The starting design is a 66-residue minibinder that lays its first strand alongside a strand of its target, the preprotein translocase subunit SecB from Hallerella.

Target sequence: MEAQAPAFSLKRYWFDDIVLTSKGFVPNENIRVDFGPKCIFSKSSHSAILEVTFTASTGSVEKPFFRVKCCGEYVFGESVKTVSDIPDFFYANGIAIIYPYLRAYVSLVSQQANFGCAIILPLSNLSGIKDFVKKNTTEID

Starting design: NERAEEAFYEMKNDDSEFSLRFLIIRSGNRIWYVYVNKDGEVIAESYQDGLEYEIETAEELVELIQ

A model of the two together, with the target as the first chain:
């Protein structure tokens, strides 16, 4: 008995495209948080890079004061040959695996910056993002 | 307060797909997350205890986060 098919595993994660600036930050306003999910599946490597771009802005300002791209590289078993073979639970579980790293990074950096932009992201499941990740998953060789 | 009213109307009028966006409201030592769920309902979640409240009017949100 296998514990369940080893559908995927996290090979590595990293942060990229990091911007934090006091310009455009307005204290004592609601902070708008936006997530931009993206996933790129590679047929030749049986792997995907799952990206979640966090942005934070005050009010309706089009220029965020904080942006972080959180990336996770996942490897799949040989049964996953094309993007259509990716099991649906990957999209939710893949997000759930890297989200705590993003949450910790955002908390640490915003608090260390010390200009009043401290952000604590919710612990709650981001399962709604999974449907958008699936829609935004592309395939390369 | 005015931030709570703004948050309610911003989320109520939000055309984006759910769960890609939320607002953080800080009131003293309390932190609230305001978002729209899959059914189009405005939800306020308390950071402190994780409890979620369905919000039907701006006044409800104002009273909740005071």
């Amino acid at each position: 008995m296998e514990a369940q098919a080893p559908a995927f595993s996290l090979k590595r994660y990293w942060f990229d495209d990091i911007v934090l600036t006091s310009k455009g930050f307005v204290p004592n306003e609601n902070i708008r948080v936006d997530f931009g999910p993206k996933c790129i599946f590679s047929k030749s490597s049986h792997s995907a890079i799952l990206e979640v771009t966090f942005t934070a802005s005050t009010g309706s300002v089009e220029k965020p004061f904080f942006r972080v791209k959180c990336c996770g590289e996942y490897v799949f078993g040989e049964s996953v040959k094309t993007v259509s073979d990716i099991p649906d639970f990957f999209y939710a579980n893949g997000i759930a695996i890297i989200y705590p790293y993003l949450r910790a990074y955002v908390s640490l950096v915003s608090q260390q910056a010390n200009f009043g932009c401290a952000i604590i992201l919710p612990l709650s499941n981001l399962s709604g993002i999974k449907d958008f990740v699936k829609k935004n998953t592309t395939e390369i060789d | 307060n005015e931030r709570a009213e703004e948050a309610f109307y911003e989320m109520k009028n939000d055309d984006s797909e759910f769960s890609l966006r939320f607002l953080i409201i800080r009131s003293g030592n309390r932190i609230w997350y305001v978002y729209v769920n899959k059914d189009g309902e405005v939800i306020a979640e308390s950071y402190q205890d994780g409890l979620e409240y369905e919000i039907e009017t701006a006044e409800e949100l104002v009273e909740l986060i005071q």

The structures and binding effects described here may be reasonable, but all are computed and none is measured.

The paired strands share backbone hydrogen bonds, which join binder L20, F22 and I24 to target F35, V33 and I31, respectively. Side chains alternate between the faces of a strand, so these binder residues meet a mostly hydrophobic surface, while the intervening R21 and L23 face the charged side formed by target R32 and D34. Binder I31, Y33 and Y47 gather around I120 in a target loop. The binder's first helix reaches target E29, N30 and R32, and its loop from E17 to S19 lies by the target helix carrying G128 and F132.

The first mutant, F22N, is expected to be a weaker binder than the starting design. The phenylalanine, in the middle of the binder's pairing strand, rests against target V33, F35 and P122. Asparagine keeps the backbone hydrogen bond to V33 but loses all that packing, and binder L20 also loses touch with target I129. A small polar side chain seems poorly suited to this hydrophobic patch.

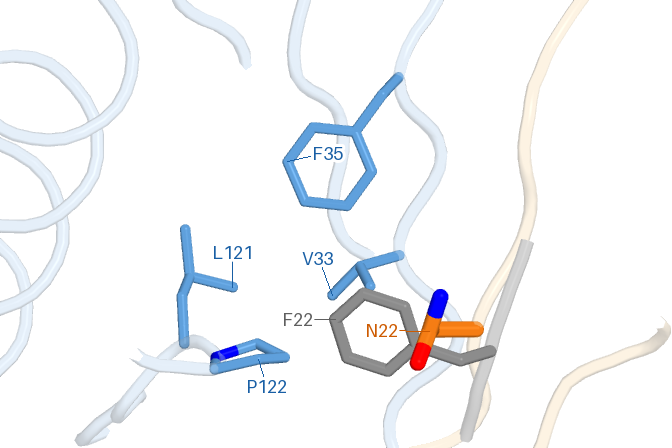
F22N is shown with target V33, F35, L121 and P122, with the old side chain in gray, the new one in orange and the target residues in blue. Throughout, dashed lines are the polar contacts of just the one model drawn; the discussion ignores those that don't recur across predictions.

Y33F underperforms in silico. On the binder's second strand, either ring lies against target I120, L121 and P122, but only tyrosine can donate a hydrogen bond to the backbone of I120. Since the substitution removes just the hydroxyl and the packing survives, that bond is the likely source of the difference.

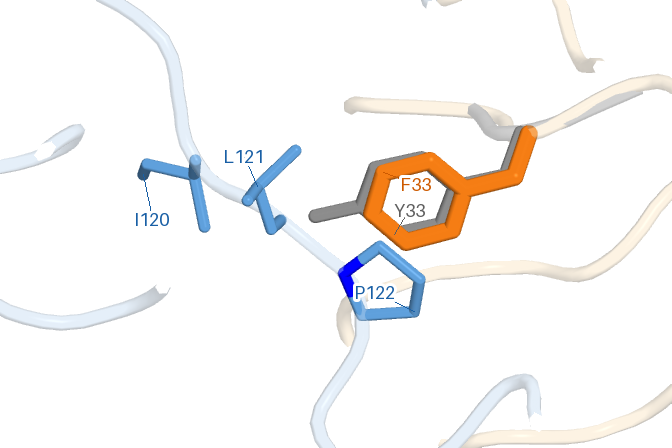
Y33F is shown beside target I120, L121 and P122.

R3L+S19H+L51N comes out about level in the prediction and is not kept. In the binder's first helix, leucine reproduces the arginine's contacts with target E29 and N30, including a hydrogen bond made through the backbone. Histidine at loop position 19 gives up target G128 and only grazes F35, while position 51, on the fourth strand, has no lasting contact in either form.

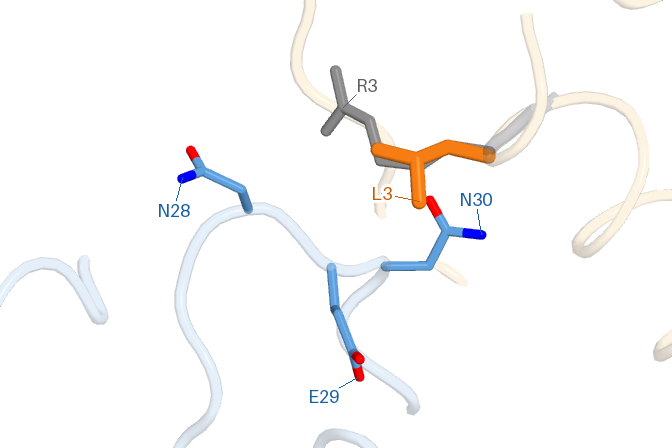
R3L is shown with target N28, E29 and N30.

Y47V is inferior by the score. The tyrosine reaches from a binder loop to target I120, whereas the shorter valine makes no stable contact, and binder Y33 loses its packing against target L121. New contacts from binder D14 to target R32 and binder I24 to target I119 do not make up the difference. Position 47 probably needs the reach of a large side chain.

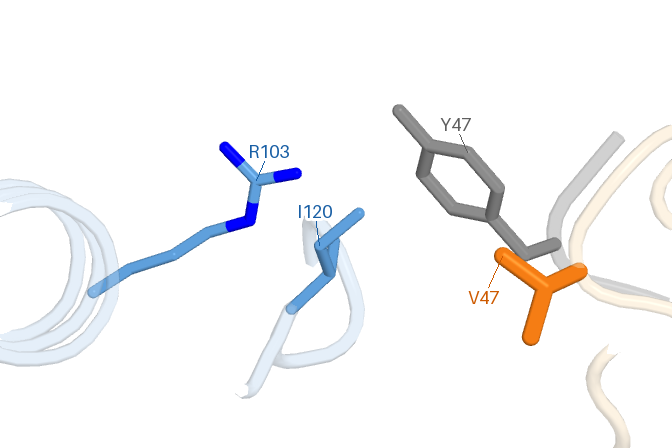
Y47V is shown with target R103 and I120.

With R21L, the prediction is essentially unchanged. On the pairing strand, the arginine forms a salt bridge with target D34 but also sits near the positive charge of target R32. Leucine removes both the attraction and the repulsion while still leaning on R32, and binder L20 gains contact with target F35. These effects may roughly cancel.

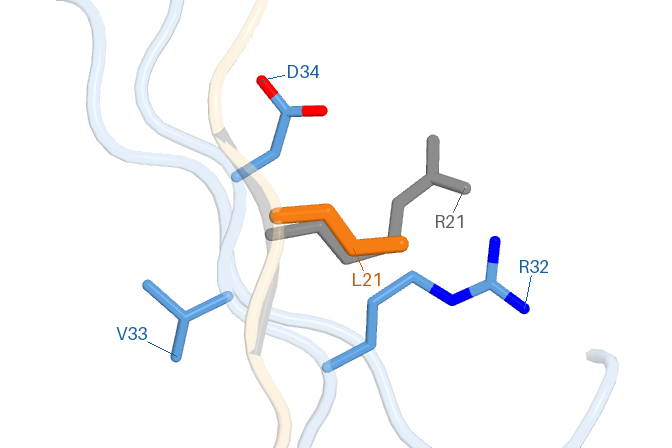
R21L is shown opposite target R32, V33 and D34.

F18W performs on a par with the starting design in silico. The larger ring in this binder loop touches target G128, as phenylalanine does, and finds no new partner. Elsewhere, binder R21 loses its salt bridge and packing with target D34, while binder D14 gains a salt bridge with target R32. The starting design remains the best design so far.

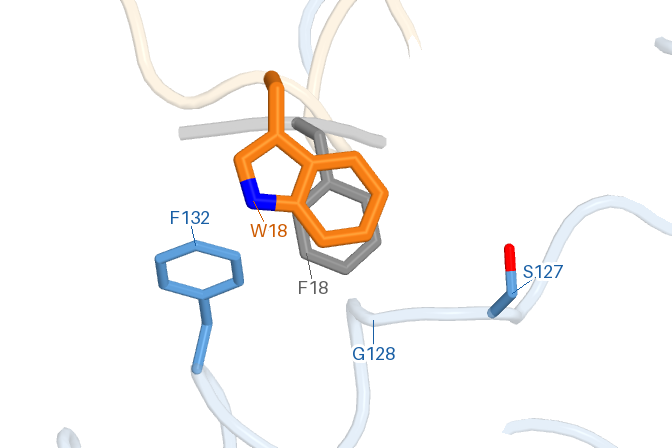
F18W is shown near target S127, G128 and F132.

F22E+I31W+Y47F comes out far behind in the prediction. Glutamate at 22 loses the packing against target V33, F35 and P122. Tryptophan at binder position 31, on the second strand, only brushes target A118 and I120, where isoleucine sat against I120. F47 keeps target I120 and adds P122, but binder Y33 loses its hydrogen bond to the target loop. A charge beside a hydrophobic patch is a plausible culprit, although the substitutions cannot be judged separately.

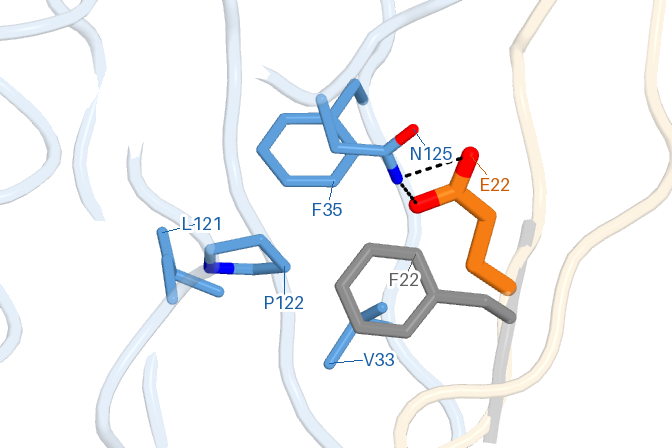
F22E is shown with target V33, F35, L121, P122 and N125.

E6N+A7S+I24Y is expected to be a weaker binder. In the first helix, N6 loses a faint contact with target N30, while S7 gains a hydrogen bond to it. On the pairing strand, Y24 leaves target V33 for I31, I119 and I120, and hydrogen-bonds to the I120 backbone. Binder E10 also loses its salt bridge with target R32. The losses may outweigh the gains, a reminder that new contacts do not guarantee a better design.

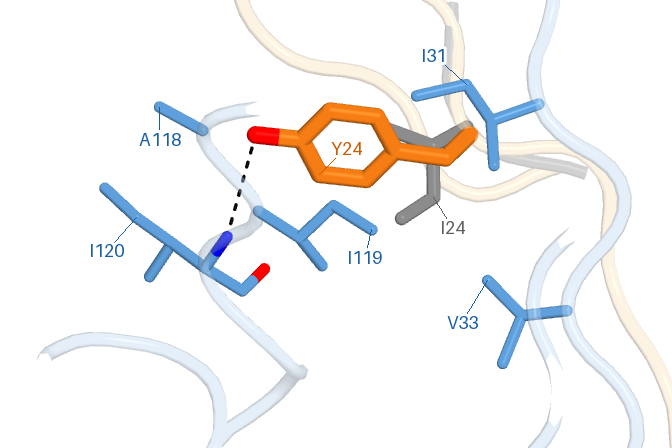
I24Y is shown among target I31, V33, A118, I119 and I120.

L23M is neither superior nor inferior by the score. Methionine, on the polar face of the pairing strand, keeps the contact with target R32 and extends to N30. Other contacts shift in both directions: binder D14 gains a salt bridge with target R32, for example, while binder R21 loses its bridge to target D34.

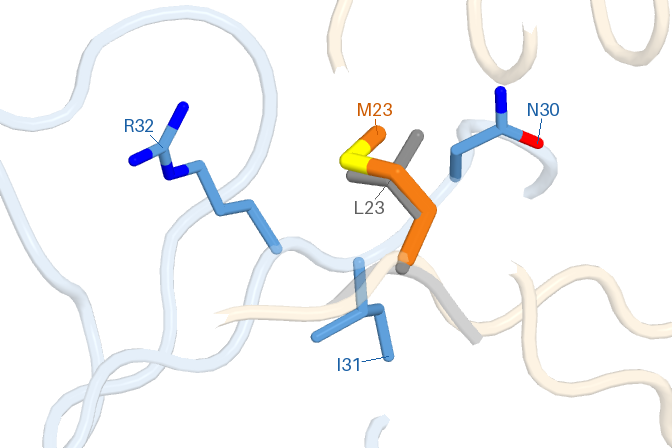
L23M is shown with target N30, I31 and R32.

R3Y+F18W+L23P underperforms by a wide margin in silico. Y3 keeps the arginine's contacts and adds target N28, and W18, neutral when tried alone, still touches target G128. P23 trades the leucine's packing against target R32 for glancing contacts. Proline is the natural suspect, because it lacks a backbone NH and fits poorly within a strand, but it is not tested alone and the hydrogen bonds pairing the strands persist.

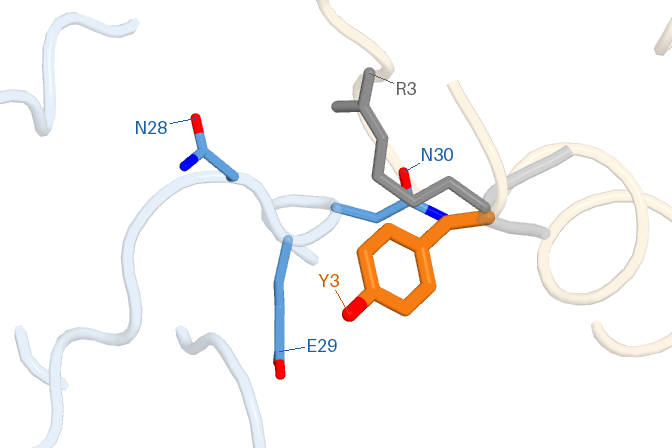
R3Y is shown beside target N28, E29 and N30.

R21E+F22E+I25L is expected to be a much weaker binder. All three substitutions lie on the pairing strand. E21 turns the salt bridge with target D34 into a close approach of negative charges. E22 gains a hydrogen bond to target N125 but sheds the hydrophobic packing, and L25 settles against target N30. Both mutants containing F22E fare very poorly, which points toward that substitution, though repulsion at 21 may contribute here.

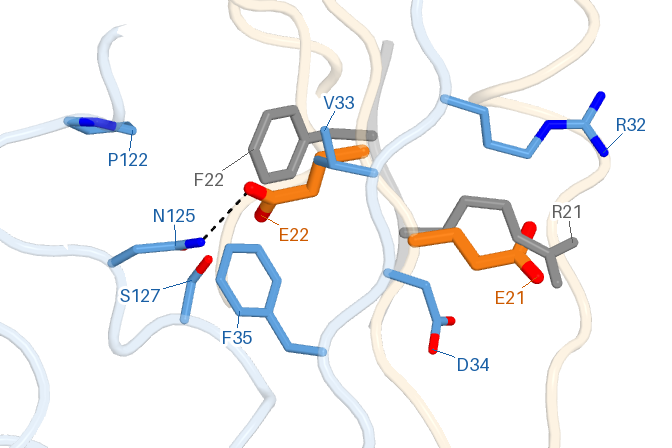
F22E and R21E are shown with target R32, V33, D34, F35, P122 and N125.

E10I+L20V+L23F comes out behind in the prediction. Isoleucine in the first helix cannot form the glutamate's salt bridge with target R32. On the pairing strand, V20 still meets target I129 and F132 but no longer reaches P37, and F23 adds target N30 to its contact with R32. Either the missing charge or the smaller side chain at 20 could be responsible.

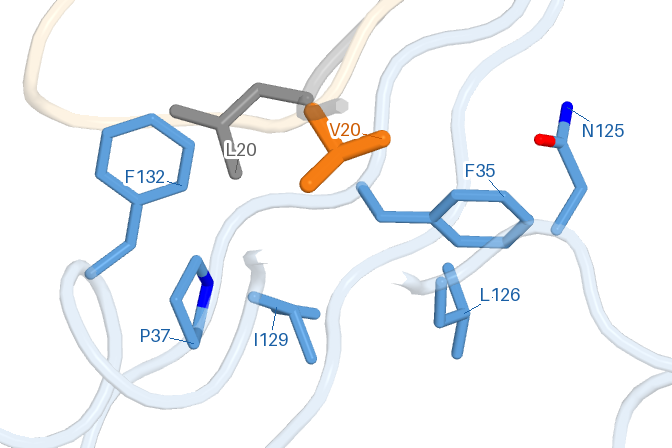
L20V is shown with target F35, P37, I129 and F132.

L20F outperforms the starting design in silico and becomes the best design so far. Phenylalanine preserves the backbone hydrogen bond with target F35 and the contacts with I129 and F132, and it exchanges P37 for N125 and G128. Binder E10 also gains packing against target R32. The larger, flat side chain probably fills the space between the target's strand and helix more completely than leucine does.

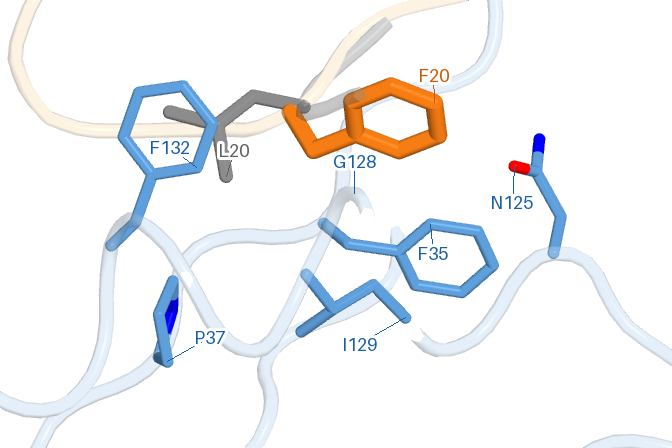
L20F is shown among target F35, P37, N125, G128, I129 and F132.

Added to L20F, S19H+F22M+L23T comes out ahead in the prediction, and all three substitutions are carried forward. In this background, binder S19 hydrogen-bonds to target D34; histidine keeps that bond and also lies along D34, F35 and G36. M22 retains the backbone pairing and the contact with target P122, though it loses side-chain packing against V33 and F35. T23 shifts from target R32 to N30. Nearby, binder F20 now touches target F35, and binder F18 rests against target K135 and N136.

The gain may come from this closer fit around the binder's loop, but no single substitution can take the credit. S19H was also part of an earlier, neutral mutant, where it made little contact, so its role seems to depend on its neighbours.

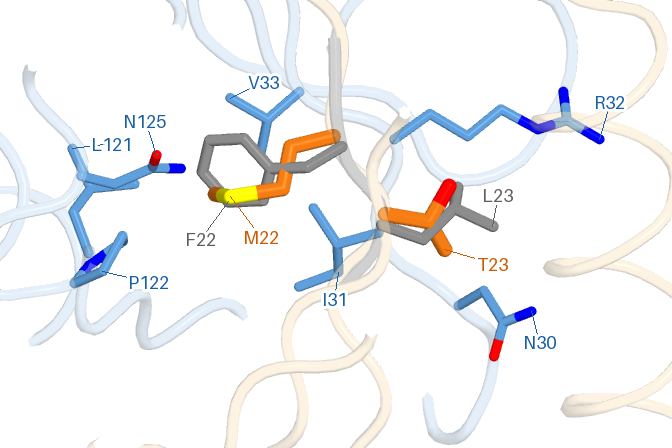
F22M and L23T are shown with target N30, R32, V33, L121 and P122.

F18Y+R21K+D39E roughly ties with the new best design so far by the score. Y18 makes the same contacts with target K135 and N136 as phenylalanine, with no evident role for its hydroxyl. K21 stays against target D34 without the salt bridge, and binder loop position 39 does not engage the target with either acid.

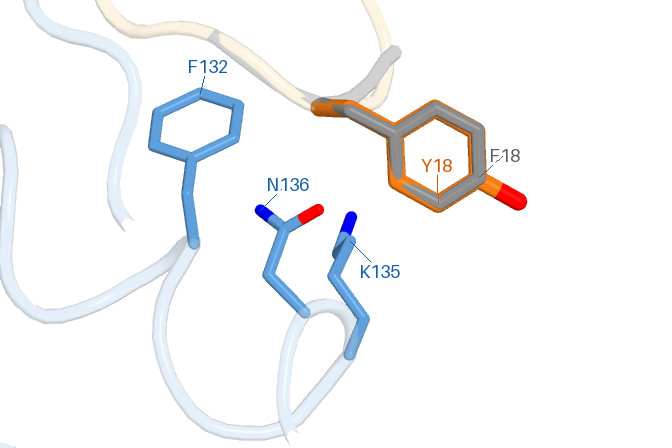
F18Y is shown beside target F132, K135 and N136.

R21K alone leaves the prediction about where it was. Lysine again touches target D34 and loses the arginine's salt bridge. Together with R21L, this suggests that the bridge contributes little, as is common for surface charges that water can solvate just as well.

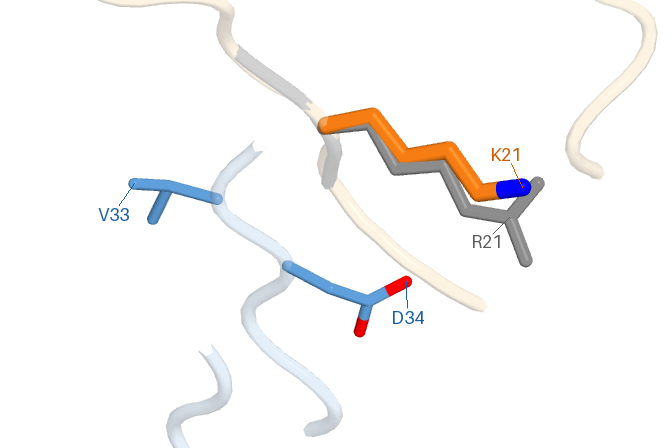
R21K is shown opposite target V33 and D34.

K38R is expected to bind about as well as the best design so far. The lysine, in a binder loop, hardly reaches target D131. Arginine forms a salt bridge with it but also approaches the positive charge of target K130, which may offset the benefit.

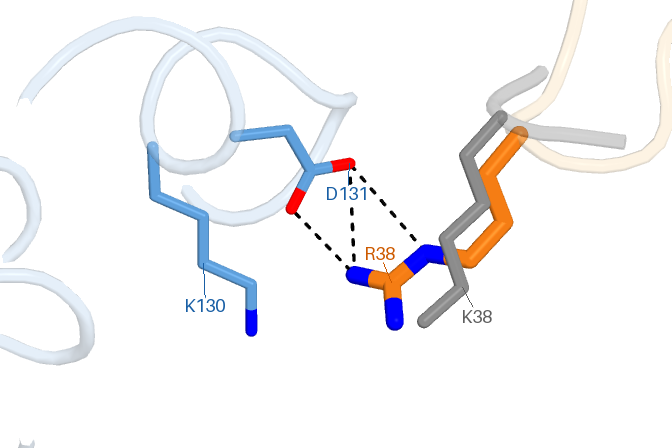
K38R is shown with target K130 and D131.

E17Y makes no appreciable difference in silico and is not kept. This binder loop residue hydrogen-bonds to target K135 through the backbone, so the bond survives the change of side chain. The ring adds packing against K135, but contact with a flexible lysine may be worth little.

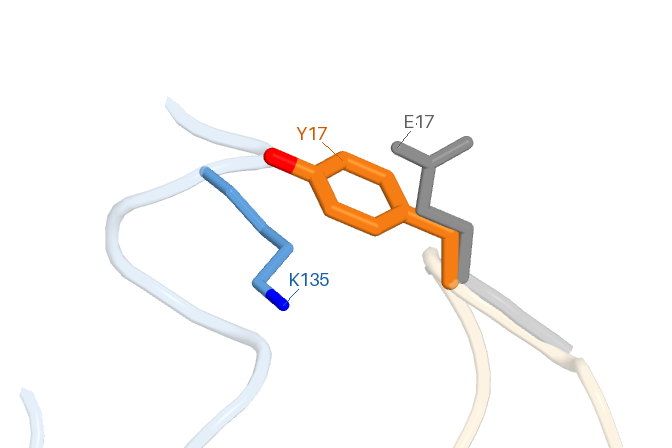
E17Y is shown next to target K135.

F18V+R21H+I24L is far inferior by the score. V18 loses the packing against target K135 and N136, along with the backbone hydrogen bond to N136. H21 replaces the salt bridge to target D34 with a hydrogen bond, and L24 keeps its backbone pairing but loses target V33. Binder E6 also loses a salt bridge with target R32, and binder H19 its contact with target F35. Looser packing at both ends of the pairing strand could explain the large drop, though each substitution's share is unknown.

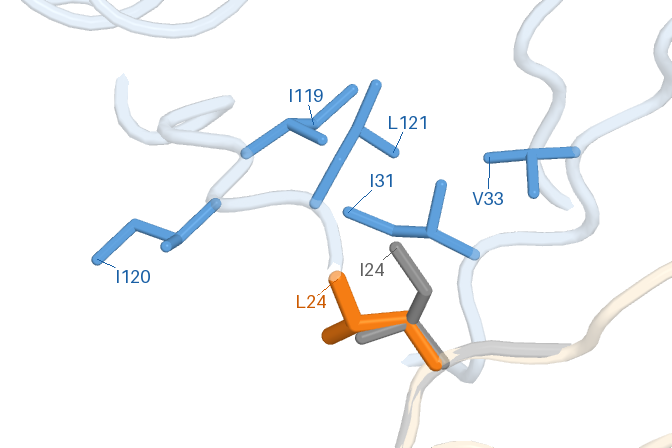
I24L is shown with target I31, V33, I119, I120 and L121.

The best design overall is L20F+S19H+F22M+L23T. It is expected to be a stronger binder than the starting design, and its interface is predicted with confidence.

Final design: NERAEEAFYEMKNDDSEFHFRMTIIRSGNRIWYVYVNKDGEVIAESYQDGLEYEIETAEELVELIQ

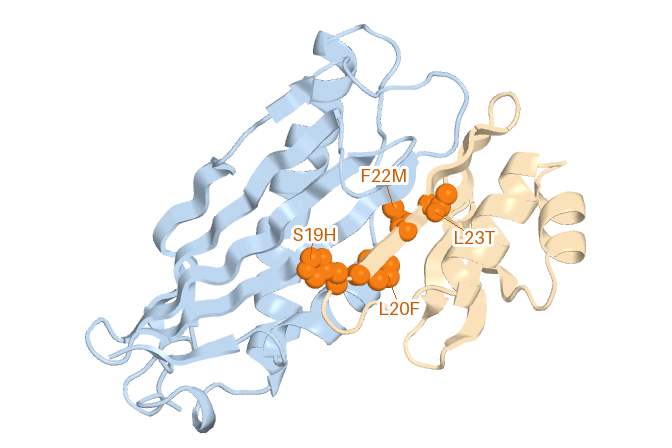
The final complex is shown with the target in pale blue, the binder in pale orange and the side chains that differ from the start as orange spheres.

Against this target, the predictions favor a binder strand that pairs through positions 20, 22 and 24 with target F35, V33 and I31 and presents hydrophobic side chains on that face. Phenylalanine at 20, reaching toward the target helix, is the only substitution that improves the design on its own. Position 22 appears to need a sizeable nonpolar residue, such as phenylalanine or methionine, against target P122. Isoleucine is the safest choice at 24, although its alternatives appear only in combinations. Around target I120, the predictions favor tyrosine at binder position 33 for its hydrogen bond and a large ring at 47, with binder I31 retained beside them.

Binder H19, M22 and T23 are favored as a set, accompanied by an aromatic residue at 18 that lies against target K135 and N136. The best design also keeps acidic residues at 6 and 10 facing target R32. There is more latitude at binder positions 3, 17 and 38, and position 21 accepts leucine or lysine. The changes to avoid are a small polar residue at 22, loss of the hydroxyl at 33 and a short side chain at 47. On the less direct evidence of combined substitutions, the predictions also disfavor glutamate at 21 or 22, valine at 18 or 20, and proline within the pairing strand.